Scientist: The target is the anti-sigma B factor antagonist from Sanguibacter: MGNAEVGAFALDDKNESRWILTGEIDISVHEKFREVWSVDRRSATPVDVDMSDVTFIDSSGLRILYDARRATPEDEVPTLTNVPERVRWIIDVTGLTEMFRLVPAAPES

The starting nanobody, numbered sequentially like the target, is: QVQLQESGGGLVQAGGSLRLSCAASGNPSAFDLMGWYRQAPGKEREFVAAIYSDGDTIYADSVKGRFTISRDNAKNTVYLQMNSLKPEDTAVYYCASIVNGYWGQGTQVTVSS

A model of the two together, with the target as the first chain:
Amino acid sequence: MGNAEVGAFALDDKNESRWILTGEIDISVHEKFREVWSVDRRSATPVDVDMSDVTFIDSSGLRILYDARRATPEDEVPTLTNVPERVRWIIDVTGLTEMFRLVPAAPES
Amino acid sequence: QVQLQESGGGLVQAGGSLRLSCAASGNPSAFDLMGWYRQAPGKEREFVAAIYSDGDTIYADSVKGRFTISRDNAKNTVYLQMNSLKPEDTAVYYCASIVNGYWGQGTQVTVSS
């Protein structure tokens, strides 16, 4: 787990409702996420999860996405931005589509 | 290493109620985030509701106000109380250990008009 594909979680410095995931998203990344985002913490606006640099996500990593839904106001839907095609397939087959808005990258990204 | 057994499905008239149960056994770490999904014939599986070990809940918009998910941590059991049932709620309902990807075999719910 300590090589070039090491997964990471970070909050955007300018907008803590924007969550940034990179690399291989697994249980170790969820543990890092818990150090930054407490279980009781909620966002005042819908969480946006930037996944443009995600290379892999397993079932443990999917917990972060469920937590994005939990942190988002009840009547809102969190956004997954720049989801790689392979990761999008995992979201589709696990039935998570209704819980998120999937937003592609800007046209010139 | 994880077993999930649904029960409580059946045939009910529109407007009626059913209560589903999901008995879970095996590795306790798998029970942190539990939920219910459903699949109607010819349709994609869809999320219904989820509950964290601390009692926080998440609901699909289509069931908010009508369905209630709950859990009894001492019994490792998750419940889905379904009220005001509609024919479109007809589906096989699956209990899931969401994070670990374990699924039960499902229980049929049929709502007649």

Colleague: All structures and outcomes here are computed rather than measured, and real binding may differ.

Scientist: Do isoleucine in place of the binder's Leu33 and methionine in place of Tyr52 undermine the starting design?

Colleague: Yes, the prediction is far worse. Leu33 in CDR1 rests on the target's Tyr66, while Tyr52 in CDR2 hydrogen-bonds to its Tyr66 and Asp67. Methionine lacks that hydroxyl, but the mutant's placement is too uncertain to show new contacts.

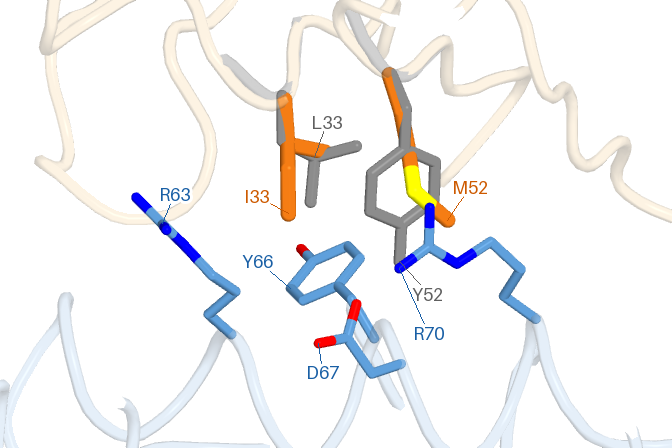
Met52 and Ile33 overlaid near target Arg63, Tyr66, Asp67 and Arg70, with old side chains gray, new ones orange and target residues blue. In every panel, a dashed line is a polar contact in that particular model; a bond that most other predictions lack is treated as absent in the text.

Scientist: What follows from lysine in place of Tyr52, glutamate in place of Asp54 and aspartate in place of Val99?

Colleague: Predicted binding becomes much weaker, with no reliable pose. Lysine may be repelled by the target's Arg70, Asp54's salt-bridge partner. Aspartate also puts charge where CDR3's Val99 packs against the target's Arg63.

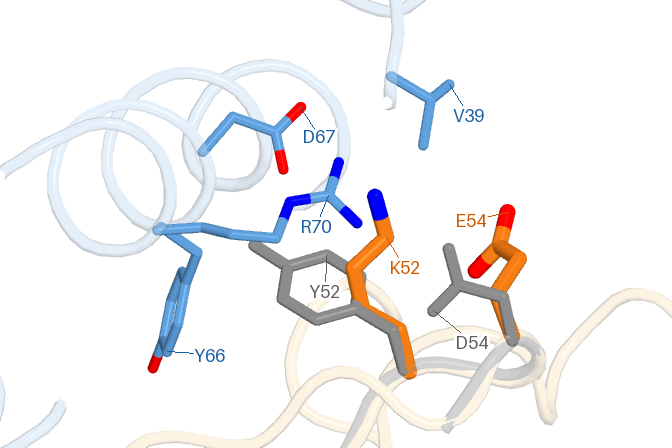
Lys52 and Glu54 overlaid near target Val39, Tyr66, Asp67 and Arg70.

Scientist: Suppose we put glutamate in place of Asp32, phenylalanine in place of Tyr52 and leucine in place of Val99?

Colleague: Binding would probably weaken. Asp32 in CDR1 pairs with the target's Arg63, and glutamate keeps that charge, but phenylalanine cannot make Tyr52's hydrogen bonds. Without a dependable pose, the cause stays open.

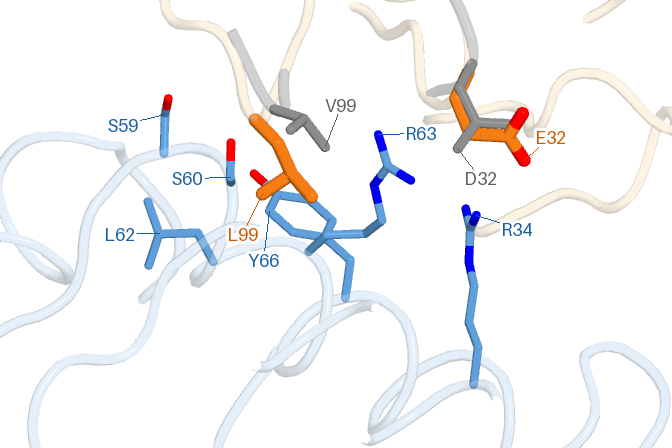
Leu99 and Glu32 overlaid near target Ser59, Leu62, Arg63 and Tyr66.

Scientist: Do methionine in place of Leu33, tryptophan in place of Tyr52 and glutamate in place of Ile98 set the baseline back?

Colleague: Yes, in the prediction, and the docking is uncertain. All three original residues touch the target's Tyr66, so changing them together, one to a charged residue, may disturb the fit around that ring.

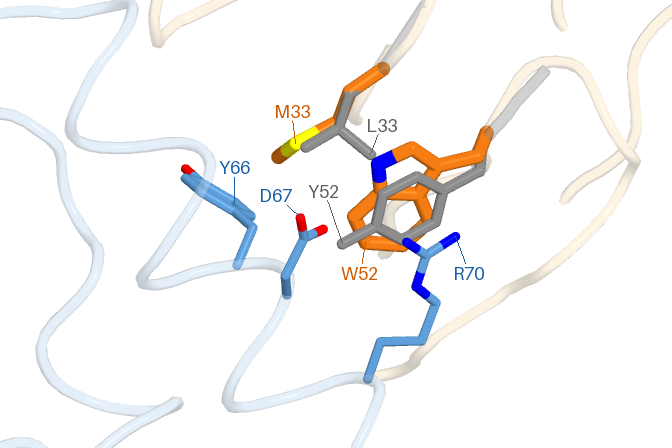
Trp52 and Met33 overlaid near target Tyr66, Asp67 and Arg70.

Scientist: What comes of asparagine in place of Asp54, methionine in place of Ile98 and asparagine in place of Gly101?

Colleague: Modelled binding falls sharply, with no trustworthy pose. Neutralizing Asp54 removes the charge that pairs with the target's Arg70, which may matter. In CDR3, Ile98's packing also changes, while Gly101 only grazes the target's Ser59.

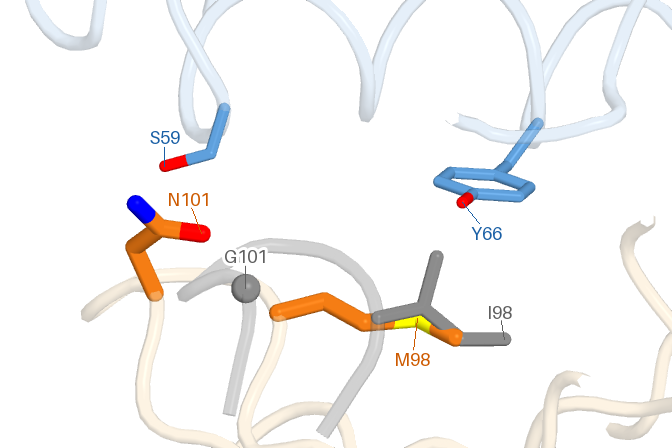
Met98 and Asn101 near target Ser59 and Tyr66.

Scientist: Suppose we put tyrosine in place of Asp56, leucine in place of Val99 and leucine in place of Gly101?

Colleague: Binding would likely improve greatly, so this becomes the baseline. The pose shifts, and the leucines reach the target's Leu62 and Ile90. In CDR2, Tyr56 gives up a salt bridge to the target's Arg42 but still lies against Arg70. Burying more nonpolar surface plausibly helps, though no edit is isolated.

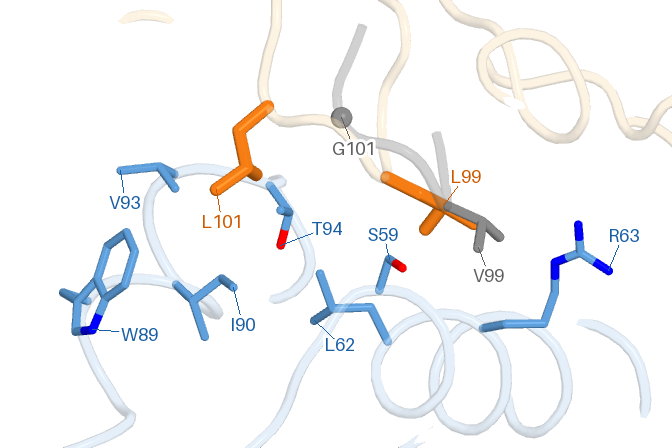
Leu99 and Leu101 near target Leu62, Arg63, Trp89, Ile90 and Val93.

Scientist: Do asparagine in place of Asp32 and glutamate in place of Tyr52 undermine that baseline?

Colleague: Yes, they are predicted to. Asn32 loses the salt bridge to the target's Arg63. Glu52 pairs with its Arg63 and Arg70, but forfeits tyrosine's hydrogen bonds and sits near its negative Asp67. The gains apparently fall short of the losses.

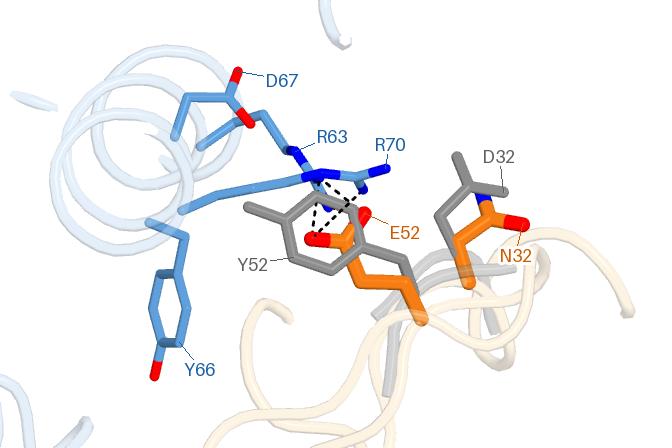
Glu52 and Asn32 near target Arg63, Tyr66, Asp67 and Arg70.

Scientist: What happens with arginine in place of Tyr56, threonine in place of Ile58 and proline in place of Leu101?

Colleague: Expected binding becomes much weaker, and no pose is convincing. Arginine may repel the target's Arg70, threonine offers less nonpolar surface to its Arg69 and Met99, and proline constrains the binder's CDR3.

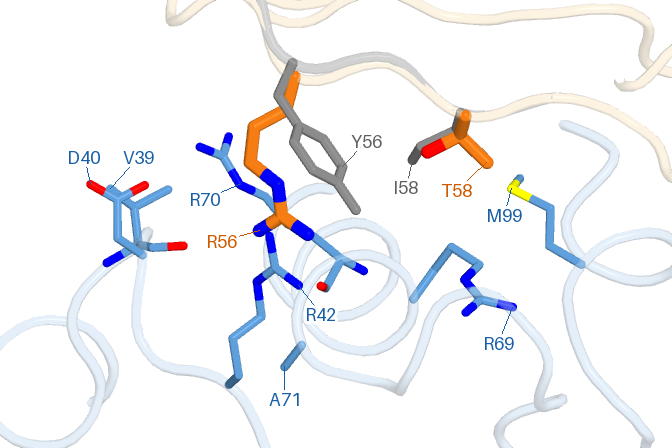
Arg56 and Thr58 overlaid near target Arg42, Arg69, Arg70 and Met99.

Scientist: Suppose we put tryptophan in place of Tyr52 and valine in place of Ile58?

Colleague: Binding would probably weaken greatly. The binder shifts: Trp52 leaves the target's Asp67 and Arg70 for Ser59, and Val58 leaves its Arg69 and Met99 for Tyr66. The larger ring may not fit the old arrangement.

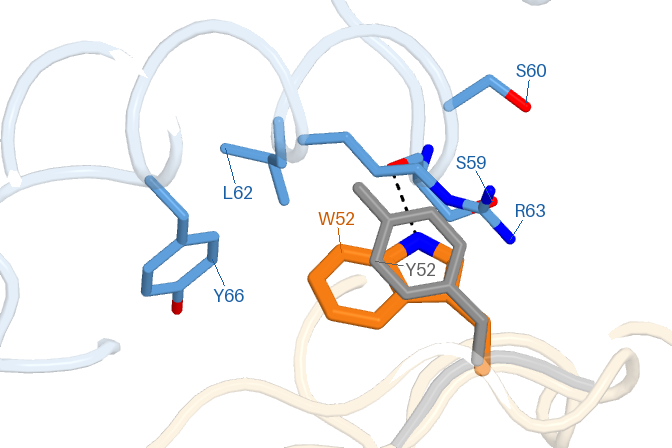
Trp52 near target Ser59, Arg63 and Tyr66, with the old binder overlaid.

Scientist: Do glutamate in place of Asp54 and valine in place of Ile58 hurt the baseline?

Colleague: Yes, heavily, according to the model. Glu54 keeps the salt bridge to the target's Arg70, but Val58 loses its Arg69, and the binder's framework Phe47 loses its packing on target Met99. Both Val58 mutants fare badly, suggesting valine is too small, though it never appears alone.

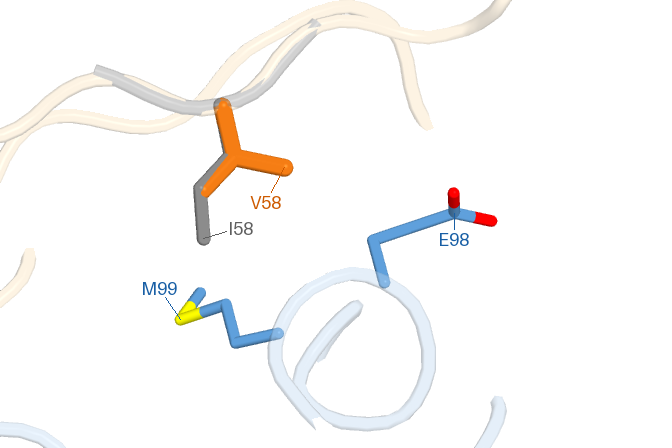
Val58 near target Glu98 and Met99, with the old binder overlaid.

Scientist: What comes of aspartate in place of Tyr52 and leucine in place of Ile98?

Colleague: Predicted binding becomes stronger, and both edits carry forward. Asp52 trades hydrogen bonds for salt bridges with the target's Arg63 and Arg70, despite nearby Asp67. Leu98 touches the target's Thr94 instead of Tyr66. Unlike Glu52, the shorter aspartate also packs on target Tyr66, so it may fit better, but their companion edits differ.

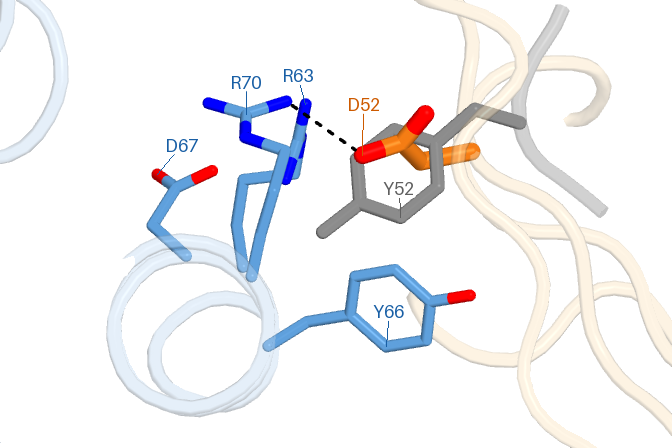
Asp52 near target Arg63, Tyr66, Asp67 and Arg70.

Scientist: Suppose we put phenylalanine in place of Leu33, methionine in place of Ala50 and tyrosine in place of Leu99?

Colleague: Binding would probably be far weaker. Phe33 and Tyr99 both lose the target's Leu62. Backbone hydrogen bonds also disappear, from binder position 50 in CDR2 to target Tyr66 and from position 99 to target Ser59. These bulkier residues may crowd the interface.

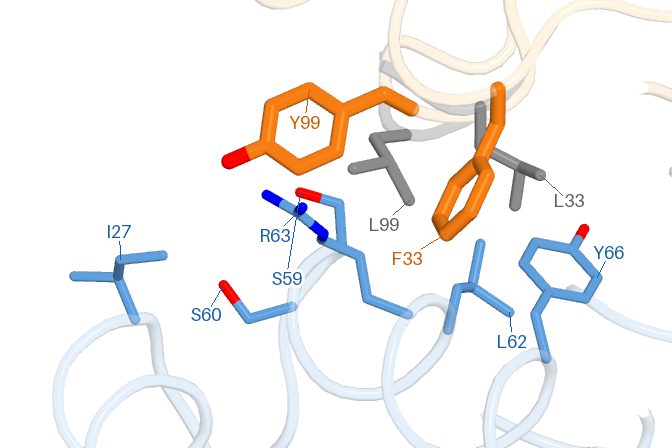
Tyr99 and Phe33 near target Ser59, Leu62, Arg63 and Tyr66.

Scientist: Do serine in place of Pro28, tryptophan in place of Asp52 and aspartate in place of Tyr56 undermine the baseline?

Colleague: Yes, the predicted loss is large, and the pose moves. Trp52 gives up both salt bridges. Asp56 pairs with the target's Arg70, but approaches its Asp67 and loses the ring's packing on Tyr66 and Arg69. Position 28 in CDR1 makes no steady contact either way.

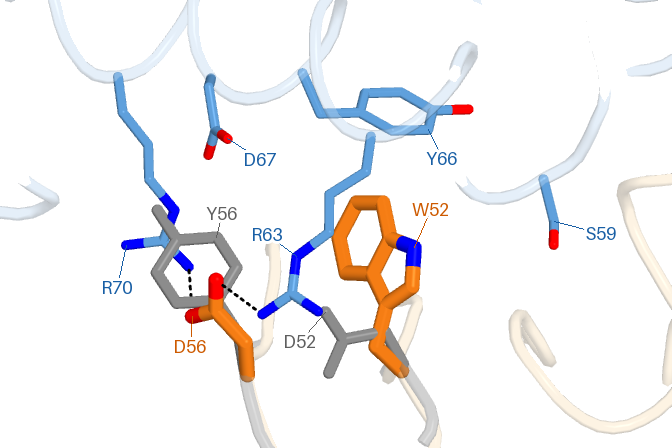
Trp52 and Asp56 near target Arg63, Tyr66, Asp67 and Arg70, with the old binder overlaid.

Scientist: What follows from methionine in place of Asp32, leucine in place of Ile58 and serine in place of Asn100?

Colleague: Modelled binding strengthens, giving a new baseline. Met32 exchanges a salt bridge for packing on the target's Ile27 and Arg63. Leu58 adds target Arg69 to Tyr66 and Met99, while CDR3's Ser100, like asparagine, merely brushes target Ser59. Broader packing may explain the gain.

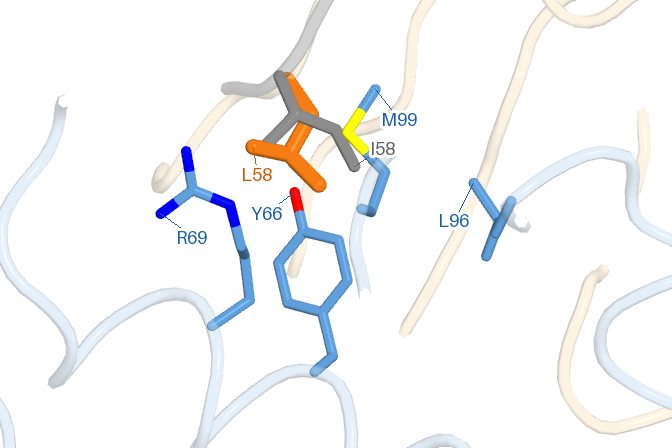
Leu58 near target Tyr66, Arg69, Leu96 and Met99.

Scientist: Suppose we put methionine in place of Asp52, glutamate in place of Tyr56 and glutamine in place of Leu101?

Colleague: Binding would likely weaken sharply, and the placement is unreliable. The edits remove Asp52's charge, Tyr56's ring, and a leucine now nestled against the target's Trp89 and Val93. Any of these could matter.

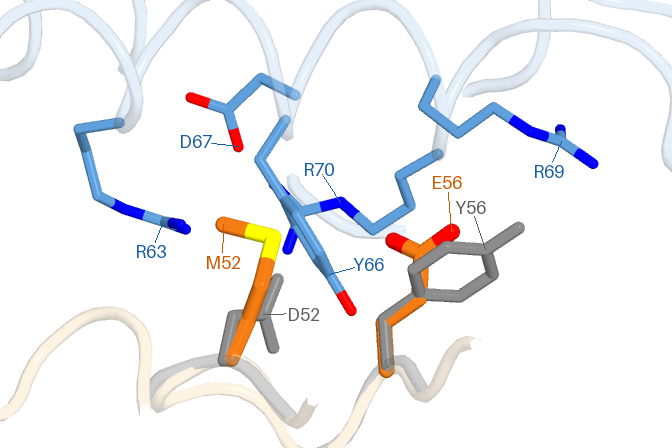
Met52 and Glu56 overlaid near target Arg63, Tyr66, Arg69 and Arg70.

Scientist: Do isoleucine in place of Leu58 and phenylalanine in place of Leu99 set the baseline back?

Colleague: Yes, predicted binding weakens. Ile58 loses the target's Arg69. Phe99 reaches its Ile90 and Leu96 but drops the backbone hydrogen bond to Ser59, and the binder's Asp52 and Asp54 lose their salt bridges to target Arg63. The extra nonpolar contact seemingly cannot compensate.

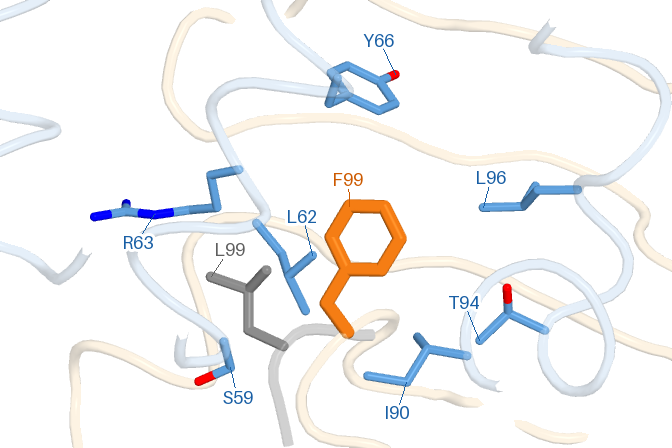
Phe99 near target Ser59, Leu62, Ile90 and Leu96.

Scientist: What happens with serine in place of Asp52 and arginine in place of Tyr59?

Colleague: Expected binding becomes much weaker, with no dependable pose. Serine cannot form salt bridges with the target's Arg63 and Arg70. Tyr59 in CDR2 hardly touches the target, so losing Asp52 seems the likelier cause.

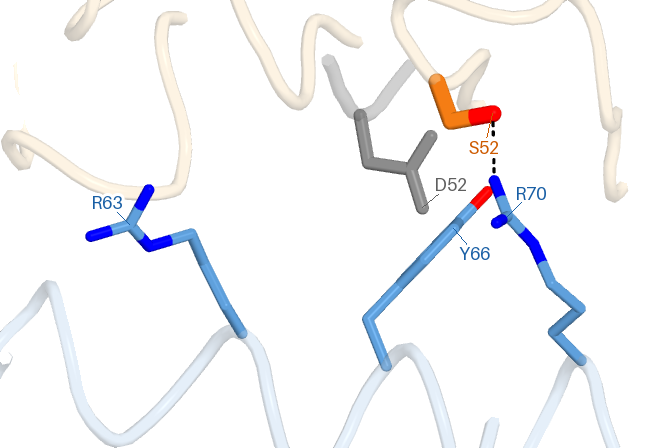
Ser52 near target Arg63, Tyr66 and Arg70.

Scientist: Which design is best overall?

Colleague: The baseline carrying Met32, Asp52, Tyr56, Leu58, Leu98, Leu99, Ser100 and Leu101, with a confidently modelled interface and far better predicted binding than the start: QVQLQESGGGLVQAGGSLRLSCAASGNPSAFMLMGWYRQAPGKEREFVAAIDSDGYTLYADSVKGRFTISRDNAKNTVYLQMNSLKPEDTAVYYCASLLSLYWGQGTQVTVSS

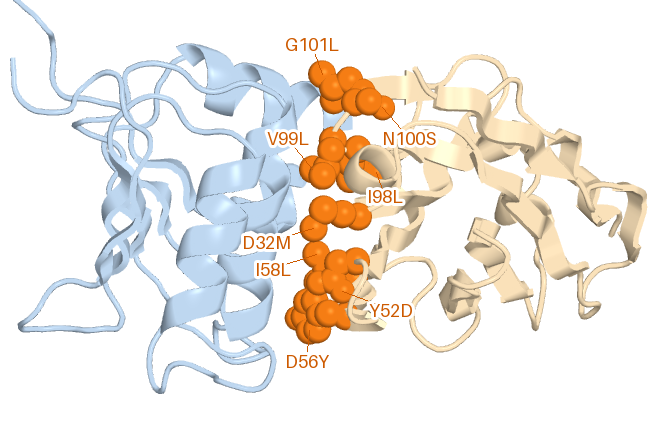
The whole final complex, with the target pale blue, the binder pale orange and changed side chains as orange spheres.

Scientist: What does this target want from a binder?

Colleague: The predictions favor aspartates at binder positions 52 and 54, facing the target's helical Arg63 and Arg70. Around the target's Tyr66, they favor Leu33, a small Ala50, aromatic Tyr56 and Leu58. Elsewhere they favor nonpolar packing: binder Met32 on target Ile27, Leu99 on target Leu62, and Leu101 on target Trp89 and Val93. The framework's Tyr37 and Phe47 add contacts with target Thr94 and Met99.

They disfavor positive charge facing the arginines, losing the charge at 52 once aspartate is there, shrinking 58, and aromatic rings at 99. Since the edits come in groups, each preference remains an inference.